Client: The target is an ArsR family transcriptional regulator from Halobacteria, and the binder is a three-helix minibinder of 83 residues.
Target sequence: MSDTAPEGFEDPFAEQRRIRELLSQETRHLIIQLILGHPAHLVSLAELDYMIPKNEAAILDQLERLRKADILDVYVHEPNASTRNLPSKFWGPTERGVEILYEHNFLRGVPIARAVYEETKKSERVMRHEGAPRPDLPQGVTDALEFDEPESETPNAR
Starting binder sequence: ESEEDRELKERVIEFLRELIERIEERGDDENSEYKQWLISFLKRIIAVLEKLDVDRDQLWLVQYFVNMQIIRVMKEREEEKGR

A model of the two together, with the target as the first chain:
Amino acid sequence: MSDTAPEGFEDPFAEQRRIRELLSQETRHLIIQLILGHPAHLVSLAELDYMIPKNEAAILDQLERLRKADILDVYVHEPNASTRNLPSKFWGPTERGVEILYEHNFLRGVPIARAVYEETKKSERVMRHEGAPRPDLPQGVTDALEFDEPESETPNAR
Amino acid sequence: ESEEDRELKERVIEFLRELIERIEERGDDENSEYKQWLISFLKRIIAVLEKLDVDRDQLWLVQYFVNMQIIRVMKEREEEKGR
Repeated sequence: MSDTAPEGFEDPFAEQRRIRELLSQETRHLIIQLILGHPAHLVSLAELDYMIPKNEAAILDQLERLRKADILDVYVHEPNASTRNLPSKFWGPTERGVEILYEHNFLRGVPIARAVYEETKKSERVMRHEGAPRPDLPQGVTDALEFDEPESETPNAR
Repeated sequence: ESEEDRELKERVIEFLRELIERIEERGDDENSEYKQWLISFLKRIIAVLEKLDVDRDQLWLVQYFVNMQIIRVMKEREEEKGR
């Protein structure tokens, strides 16, 4: 008979394996890199759909999985909702997400993802989304991201 | 480890340079907007790699995006040809 904790037991190795599985899937990996590479670290679904060769529903499904794991979240810019053809919802990292992604060396790829984003020829619709106003990330997220300045230092920090 | 990763990075850069040469040598449309755009993209990636310490995960990312941009260019050329 075991005296192990019944409800609420969280195996820390199970969580680590879950995170590794979550981050290793190809589409989720690309989503994360493109969001981190974006200058504002906030991207609309249409921007991701243009950059990733999957349909919108598949991308959204992967985004929701990352949101449920508290790696990404949806940030809303309400003024855009009253403007035709502008996105109001933007996907970006959480503070916990930045910590996890830093530990897994995802921030080292940011300059590559930024170059991809900047050099991709974009449709008129995607350029409109790219130029859309978007909210500020929470200060904790911004501080965590600024700690890792990939263009000004070597990405060896851990 | 940075020595092994540095050697791999250099091989990736050489591969990208060879790819640029192949694109330029095809000659199917000397001043194609898609051809020049792809060359510009590849040159930008090389420039980024030359400035960064990267590991195998970032080099895999380069391969993935390069492949996706090639596929995108081929798709857009096909759509323009059908007009």
Where on the target does the binder sit, and what holds it there?

Consultant: It sits across several target helices and the loops beside them. Binder helix 2 lies near the target's Ala115, Val116, Glu118 and Glu119, with Thr120 and Lys121 just beyond. There, binder Trp37 packs against Glu119, Thr120 and Lys121, Phe41 against Val116 and Glu119, and Arg44 forms salt bridges with Glu118 and Glu119. Val48 and Leu52 reach the target's Pro111, and Asp55 pairs with its Arg108. Binder helix 3 covers a greasier stretch: Leu61, Val62 and Phe65 meet target residues such as Leu30, Leu34 and Ile112, while Trp60 and Tyr64 lie by Glu26. Farther along, Gln69 hydrogen-bonds to Thr120, and Arg72 holds Tyr50. All of this comes from modelled structures, so every effect on binding discussed here is a computed prediction, not a measurement.

Client: Start with V48F, on binder helix 2. How does the working design take that swap?

Consultant: It is expected to hurt, and by a large margin, so Val48 stays. In the working design, Val48 packs on the target's Pro111 and Ile112. With Phe48, the model can't place the binder with any confidence, so there are no new contacts to read. Both side chains are nonpolar, which makes size the likelier problem: the bulkier ring may not fit there.

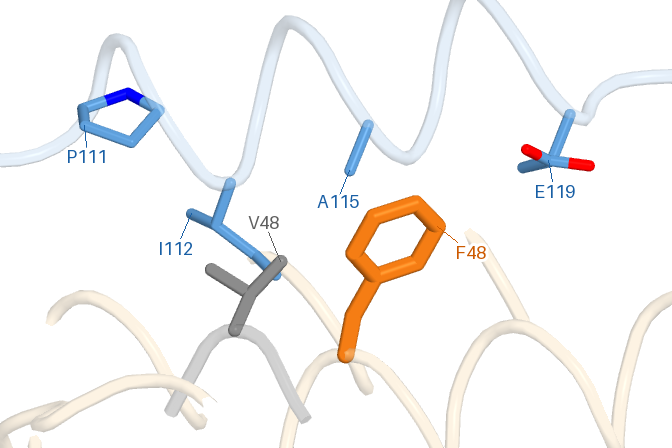
V48F in close-up, with the old side chain in gray, the new one in orange, and the target's Pro111, Ile112, Ala115 and Glu119 in blue. The close-ups each come from a single predicted structure, whose polar contacts are dashed; only those that persist from model to model count as bonds in the text.

Client: The next round joins three swaps: F41L + L49P + D55A. The first two are on helix 2, the third in the loop after it. What happens?

Consultant: A large predicted loss, and none of the three is kept. Before the change, Phe41 packs on the target's Val116 and Glu119, Leu49 only grazes Ile112, and Asp55 forms a salt bridge with Arg108. Afterward the binder has no dependable placement. Proline tends to break helices and alanine can't carry Asp55's charge, so either could contribute, but the round doesn't separate them.

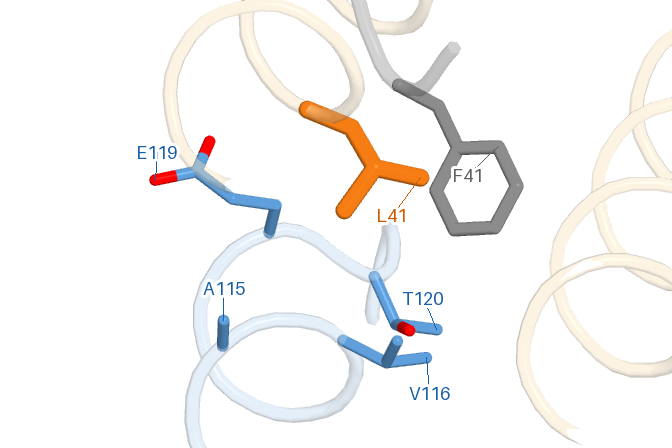
The F41L swap from this round, shown with the target's Ala115, Val116, Glu119 and Thr120.

Client: Now helix 3, with Q58W + Y64H + E76V together?

Consultant: These are expected to hurt badly, and the working design stays unchanged. Gln58 starts out with a hydrogen bond to the backbone of the target's Asn105 and packs on Arg108 and Ile112. Tyr64 lies against Glu26 and Leu30, and Glu76 has only a slight touch on Tyr50. The changed binder gets no trustworthy position in the model. Large, nonpolar tryptophan is a poor stand-in for Gln58's polar group, but blame can't be assigned within the trio.

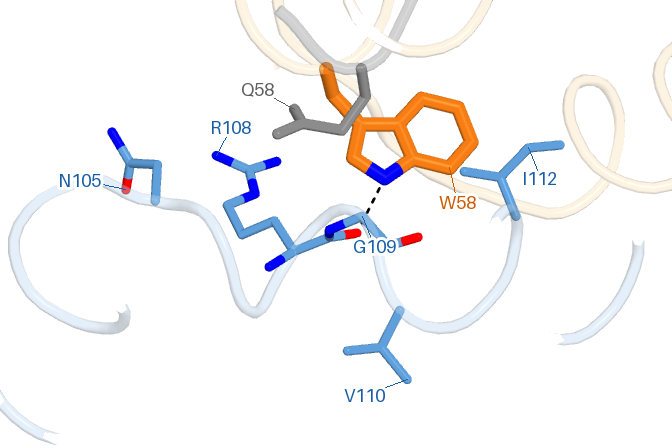
Q58W in close-up, with the target's Asn105, Arg108, Gly109, Val110 and Ile112.

Client: Another helix 3 set: D57L + Q58E + M68K. Does it change the working design?

Consultant: Yes, this one is a predicted gain, and all three swaps are carried forward. Asp57 has no steady partner on the target, whereas Leu57 packs on His29. Glu58 gives up the hydrogen bond to Asn105's backbone but keeps its packing on Arg108 and Ile112 and adds a salt bridge with Arg108. Met68 packs on Pro53, and Lys68 touches that area only lightly. The new pairing of opposite charges at Arg108 is a plausible source of the gain, though the swaps were never tested apart.

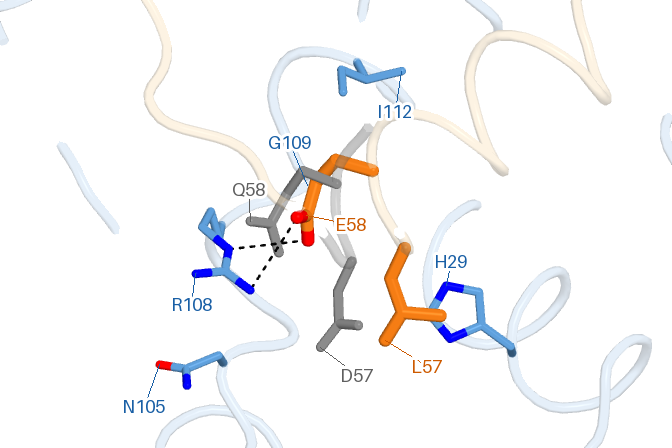
Q58E and D57L in close-up, with the target's His29, Asn105, Arg108, Gly109 and Ile112.

Client: Staying on helix 3, what does Q69I do?

Consultant: It brings a large predicted loss, so Gln69 remains. Gln69 packs on the target's Thr120 in the working design. Once isoleucine replaces it, the model offers no placement worth trusting. Isoleucine has no polar group to offer threonine, which may be why it does poorly here.

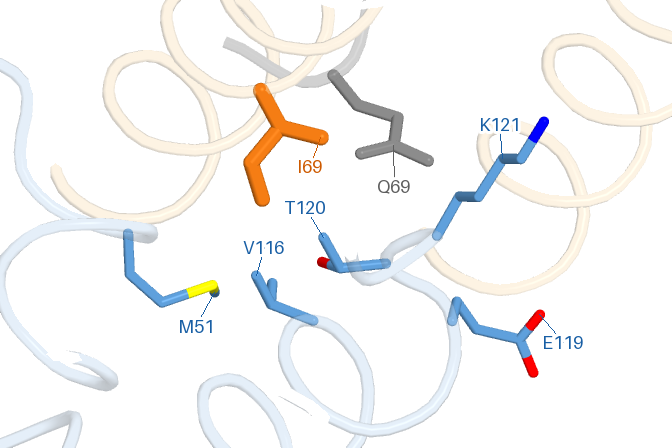
Q69I in close-up, with the target's Met51, Val116, Glu119, Thr120 and Lys121.

Client: And D53E + Q69H + R72K, the first in the loop and the others on helix 3?

Consultant: The set is expected to hurt, though less severely than the rounds that lose their placement altogether. It is not adopted. Glu53 grazes the target's Arg108 just as Asp53 does, and His69 still packs on Thr120. The visible change is at position 72: Arg72 packs on Tyr50 and hydrogen-bonds to both its side chain and its backbone, while Lys72 finds no steady partner. Losing that hold is the likeliest cause, but the other two swaps can't be cleared.

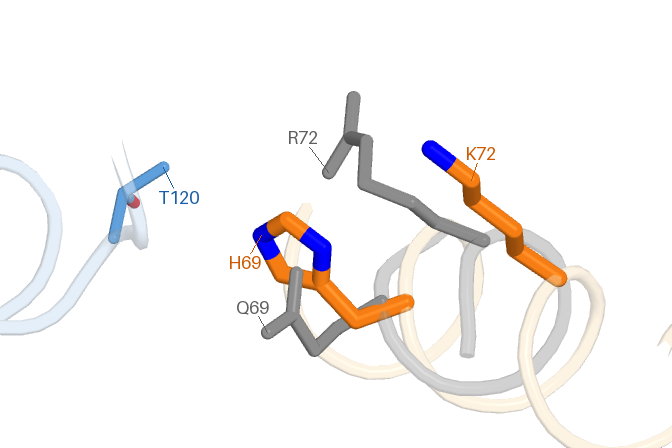
R72K and Q69H in close-up, with the target's Thr120 and the old binder laid onto the new pose.

Client: Now F41L by itself, on helix 2. What does the working design do with it?

Consultant: It improves: this is a predicted gain, and Leu41 is carried forward. Leu41 packs on the same two target residues as Phe41 did, Val116 and Glu119. Elsewhere, binder Glu33 now packs on the target's Lys121, while Val48 and Leu52 lose their packing on Ile112. That mix of gains and losses doesn't clearly explain the improvement. It does show that F41L alone isn't what sinks the earlier trio with L49P and D55A.

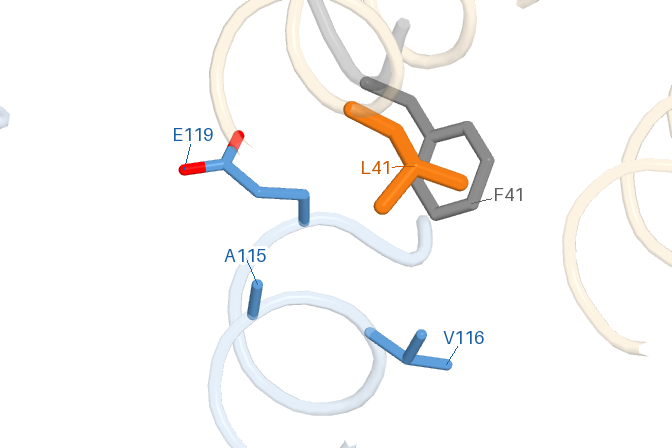
F41L on its own, with the target's Ala115, Val116 and Glu119.

Client: K75S, toward the end of helix 3?

Consultant: Next to no predicted change, so Lys75 stays by default. Neither the lysine nor the serine has a steady contact with the target. A position that doesn't take part in the interface has little direct way to affect it, which fits the flat result.

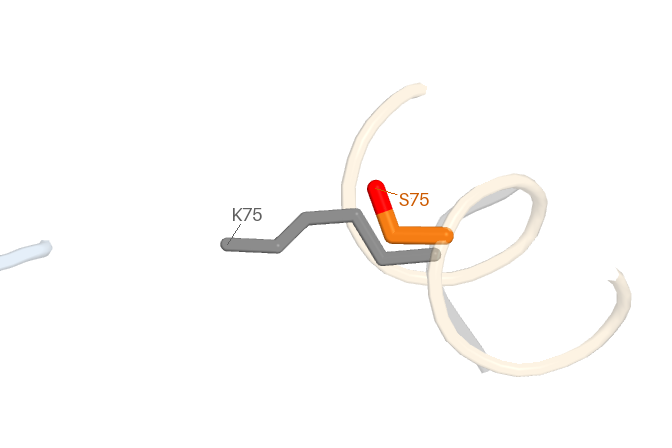
K75S in close-up, with no target residue near enough to be drawn.

Client: Back on helix 2, how does L49F fare?

Consultant: It is expected to hurt a great deal, and Leu49 is kept. That is striking for a residue that has only a faint touch on the target's Ile112. With phenylalanine there, the binder's position can no longer be modelled with confidence. The contacts with the target don't account for so large a loss. One possibility is that Leu49 matters more to the binder's own packing than to the interface.

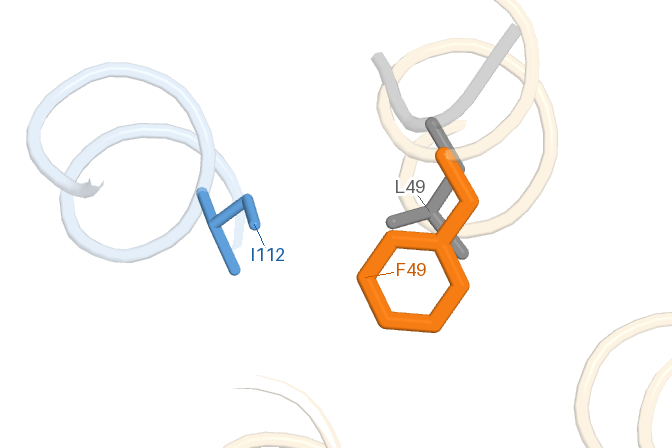
L49F in close-up, with the target's Ile112.

Client: D55Y, in the loop between helices 2 and 3?

Consultant: Another large predicted loss, which leaves Asp55 in place. Asp55 forms a salt bridge with the target's Arg108. Tyrosine is bulkier and carries no negative charge to pair with that arginine, and the model finds no convincing pose for the variant. Losing the charge pairing is the simplest explanation, and it also fits the failure of the earlier set containing D55A.

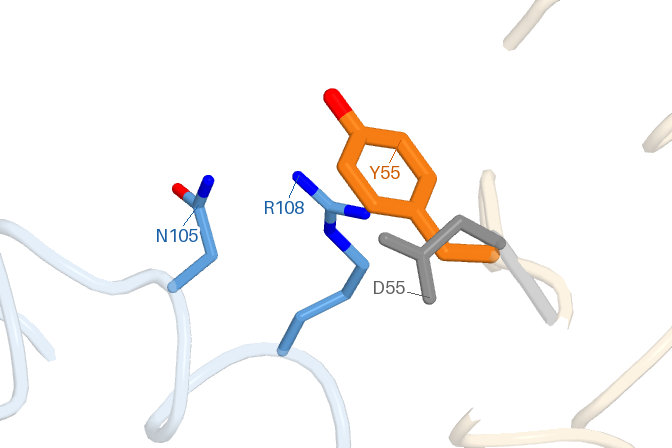
D55Y laid onto the earlier design's pose, with the target's Asn105 and Arg108.

Client: Position 49 again, this time with a charge: L49K?

Consultant: Lysine is expected to hurt just as seriously, so leucine stays. Again the starting contact is only a light touch on the target's Ile112, and again the variant has no reliable placement. The interface doesn't explain this one either. Proline, in a combined round, and phenylalanine and lysine, each alone, all go with large losses, so the model seems to tolerate little change at this position.

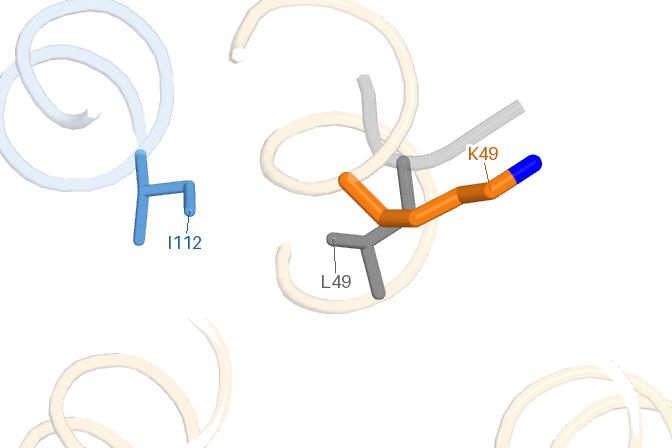
L49K laid onto the earlier design's pose, with the target's Ile112.

Client: What about L61D, in the middle of helix 3?

Consultant: A severe predicted loss, and Leu61 is retained. Leu61 packs on the target's Gln33 and Ile112. Aspartate there leaves the model without a settled pose. A negative charge is a poor match for a nonpolar neighbor like Ile112, which probably explains much of the damage.

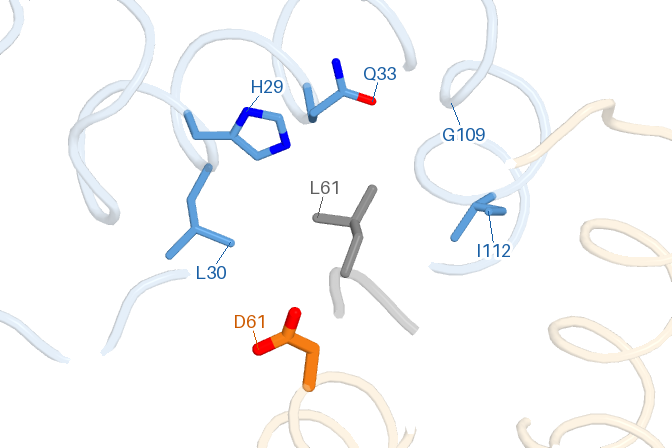
L61D laid onto the earlier design's pose, with the target's His29, Leu30, Gln33, Gly109 and Ile112.

Client: W37R, near the start of the helix 2 contacts?

Consultant: The prediction barely moves, so the working design keeps Trp37. The tryptophan packs on the target's Glu119, Thr120 and Lys121. Arg37 keeps only the packing on Lys121, but it adds a hydrogen bond to the backbone of Glu118, and binder Leu41 picks up packing on Ala115. Those gains may roughly offset what is lost.

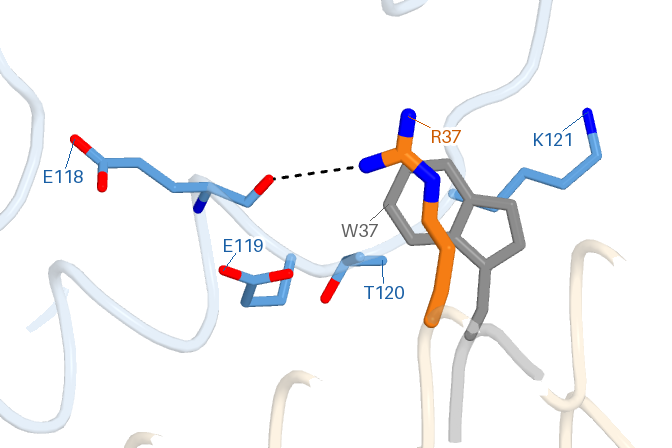
W37R in close-up, with the target's Glu118, Glu119, Thr120 and Lys121.

Client: Position 69 comes up once more, as Q69M. What does methionine do?

Consultant: It is expected to hurt heavily, so glutamine stays. By this stage Gln69 only brushes the target's Thr120, yet the methionine version has no pose the model can stand behind. Like isoleucine, methionine lacks glutamine's polar amide, and that shared lack is a reasonable explanation, though such a light contact makes it a tentative one.

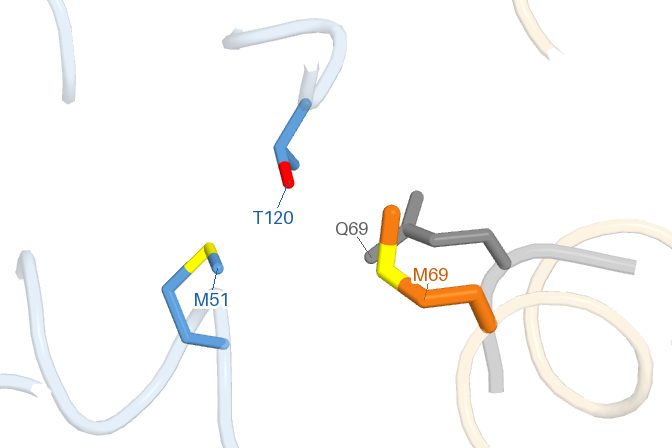
Q69M in close-up, with the target's Met51 and Thr120.

Client: Then three at once: W37S + R44Q on helix 2, with K68P on helix 3?

Consultant: Together they bring a large predicted loss, and none is adopted. Trp37 packs on the target's Glu119, Thr120 and Lys121. Arg44 packs on Ala115 and Glu119 and forms salt bridges with Glu118 and Glu119, while Lys68 just touches Pro53. No confident placement survives the changes. R44Q removes a positive charge that faces two acidic residues, and K68P puts a proline in a helix; either could be responsible.

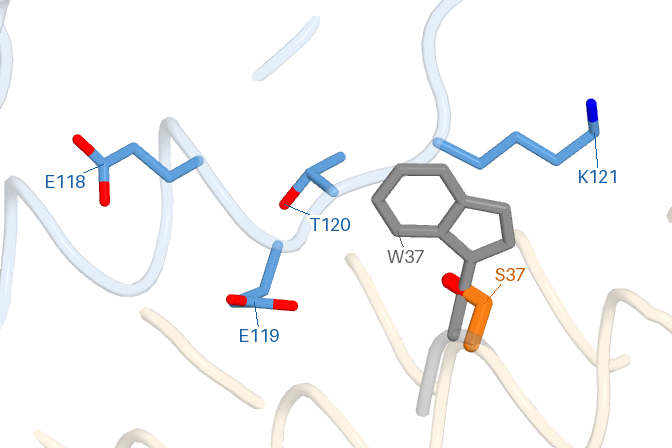
The W37S swap from this round, laid onto the earlier design's pose, with the target's Glu118, Glu119, Thr120 and Lys121.

Client: And R44M alone?

Consultant: That single swap is also expected to hurt greatly, so Arg44 stays. Methionine is long enough to pack, but it has no charge to pair with the target's Glu118 and Glu119. The model can't position the variant reliably. Loss of the salt bridges is the natural inference, and it makes R44Q a stronger suspect in the previous round without proving it.

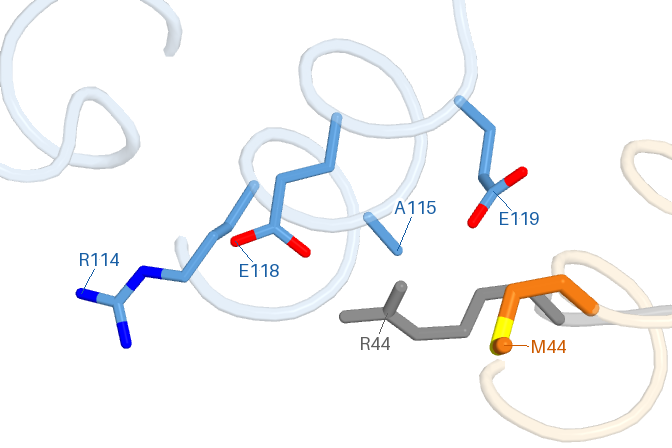
R44M in close-up, with the target's Arg114, Ala115, Glu118 and Glu119.

Client: Position 61 returns with L61M. How does that compare?

Consultant: It's a predicted gain, and Met61 joins the working design. Leu61 packs on the target's Gln33 and Ile112; Met61 keeps both and also packs on Leu30. Methionine is nonpolar like leucine but longer and more flexible, which may help it reach the extra neighbor.

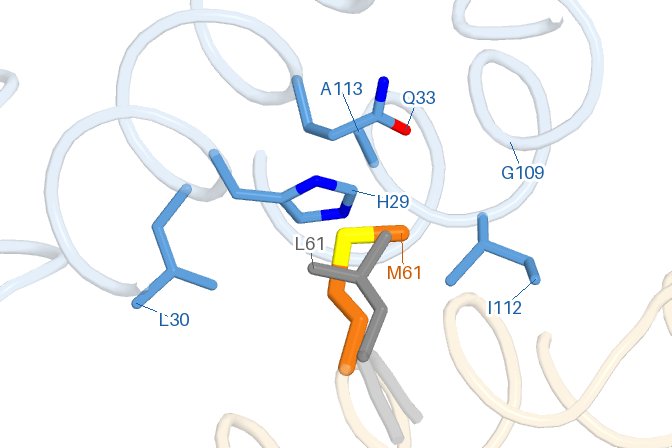
L61M in close-up, with the target's His29, Leu30, Gln33, Gly109, Ile112 and Ala113.

Client: Where does that leave the design overall?

Consultant: This is the best version of all the rounds. It carries F41L + D57L + Q58E + L61M + M68K and is predicted to be far better than the starting binder, with a confidently modelled interface.
Final binder sequence: ESEEDRELKERVIEFLRELIERIEERGDDENSEYKQWLISLLKRIIAVLEKLDVDRLELWMVQYFVNKQIIRVMKEREEEKGR

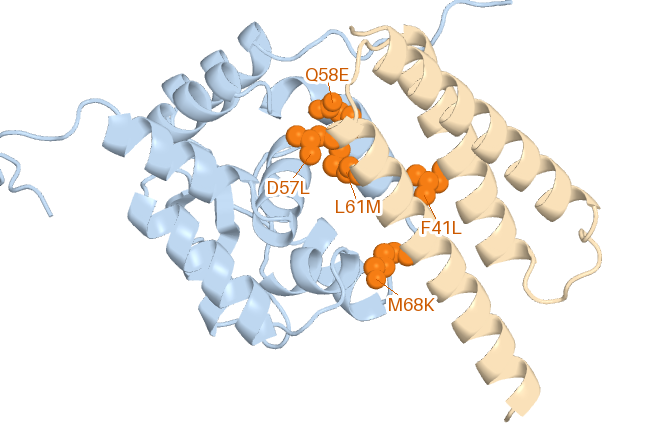
The whole final complex, with the target in pale blue, the binder in pale orange, and the side chains that differ from the start as orange spheres.

Client: So what does this target want from a binder?

Consultant: The predictions favor matching charge with charge at two places. Arg44 belongs opposite the target's Glu118 and Glu119, and replacing it with methionine is costly. Asp55 belongs opposite Arg108, where tyrosine fails; Glu58 appears to add to that pairing, though it was tested only alongside other swaps.

Between those charged spots, the surface favors nonpolar side chains of the right size. Leucine is preferred to phenylalanine at 41, valine to phenylalanine at 48, and methionine to leucine at 61, where aspartate is very damaging. Leu57 comes with a gain, but only as part of a set. Val62 and Phe65 also pack on the nonpolar surface, though no round tests them.

At the far end of helix 3, a polar side chain suits position 69 near Thr120: isoleucine and methionine both do badly. Arg72 looks worth keeping for its hold on Tyr50, with the caution that lysine was tried only in company. Leu49 is best left alone, even though its contacts don't show why. Positions 37 and 75 are more forgiving, at least toward arginine and serine respectively.

The things to avoid, then, are uncharged replacements at 44 and 55, extra bulk at 48, and a negative charge at 61. All of this is what the models favor; whether any of these designs actually binds remains unknown.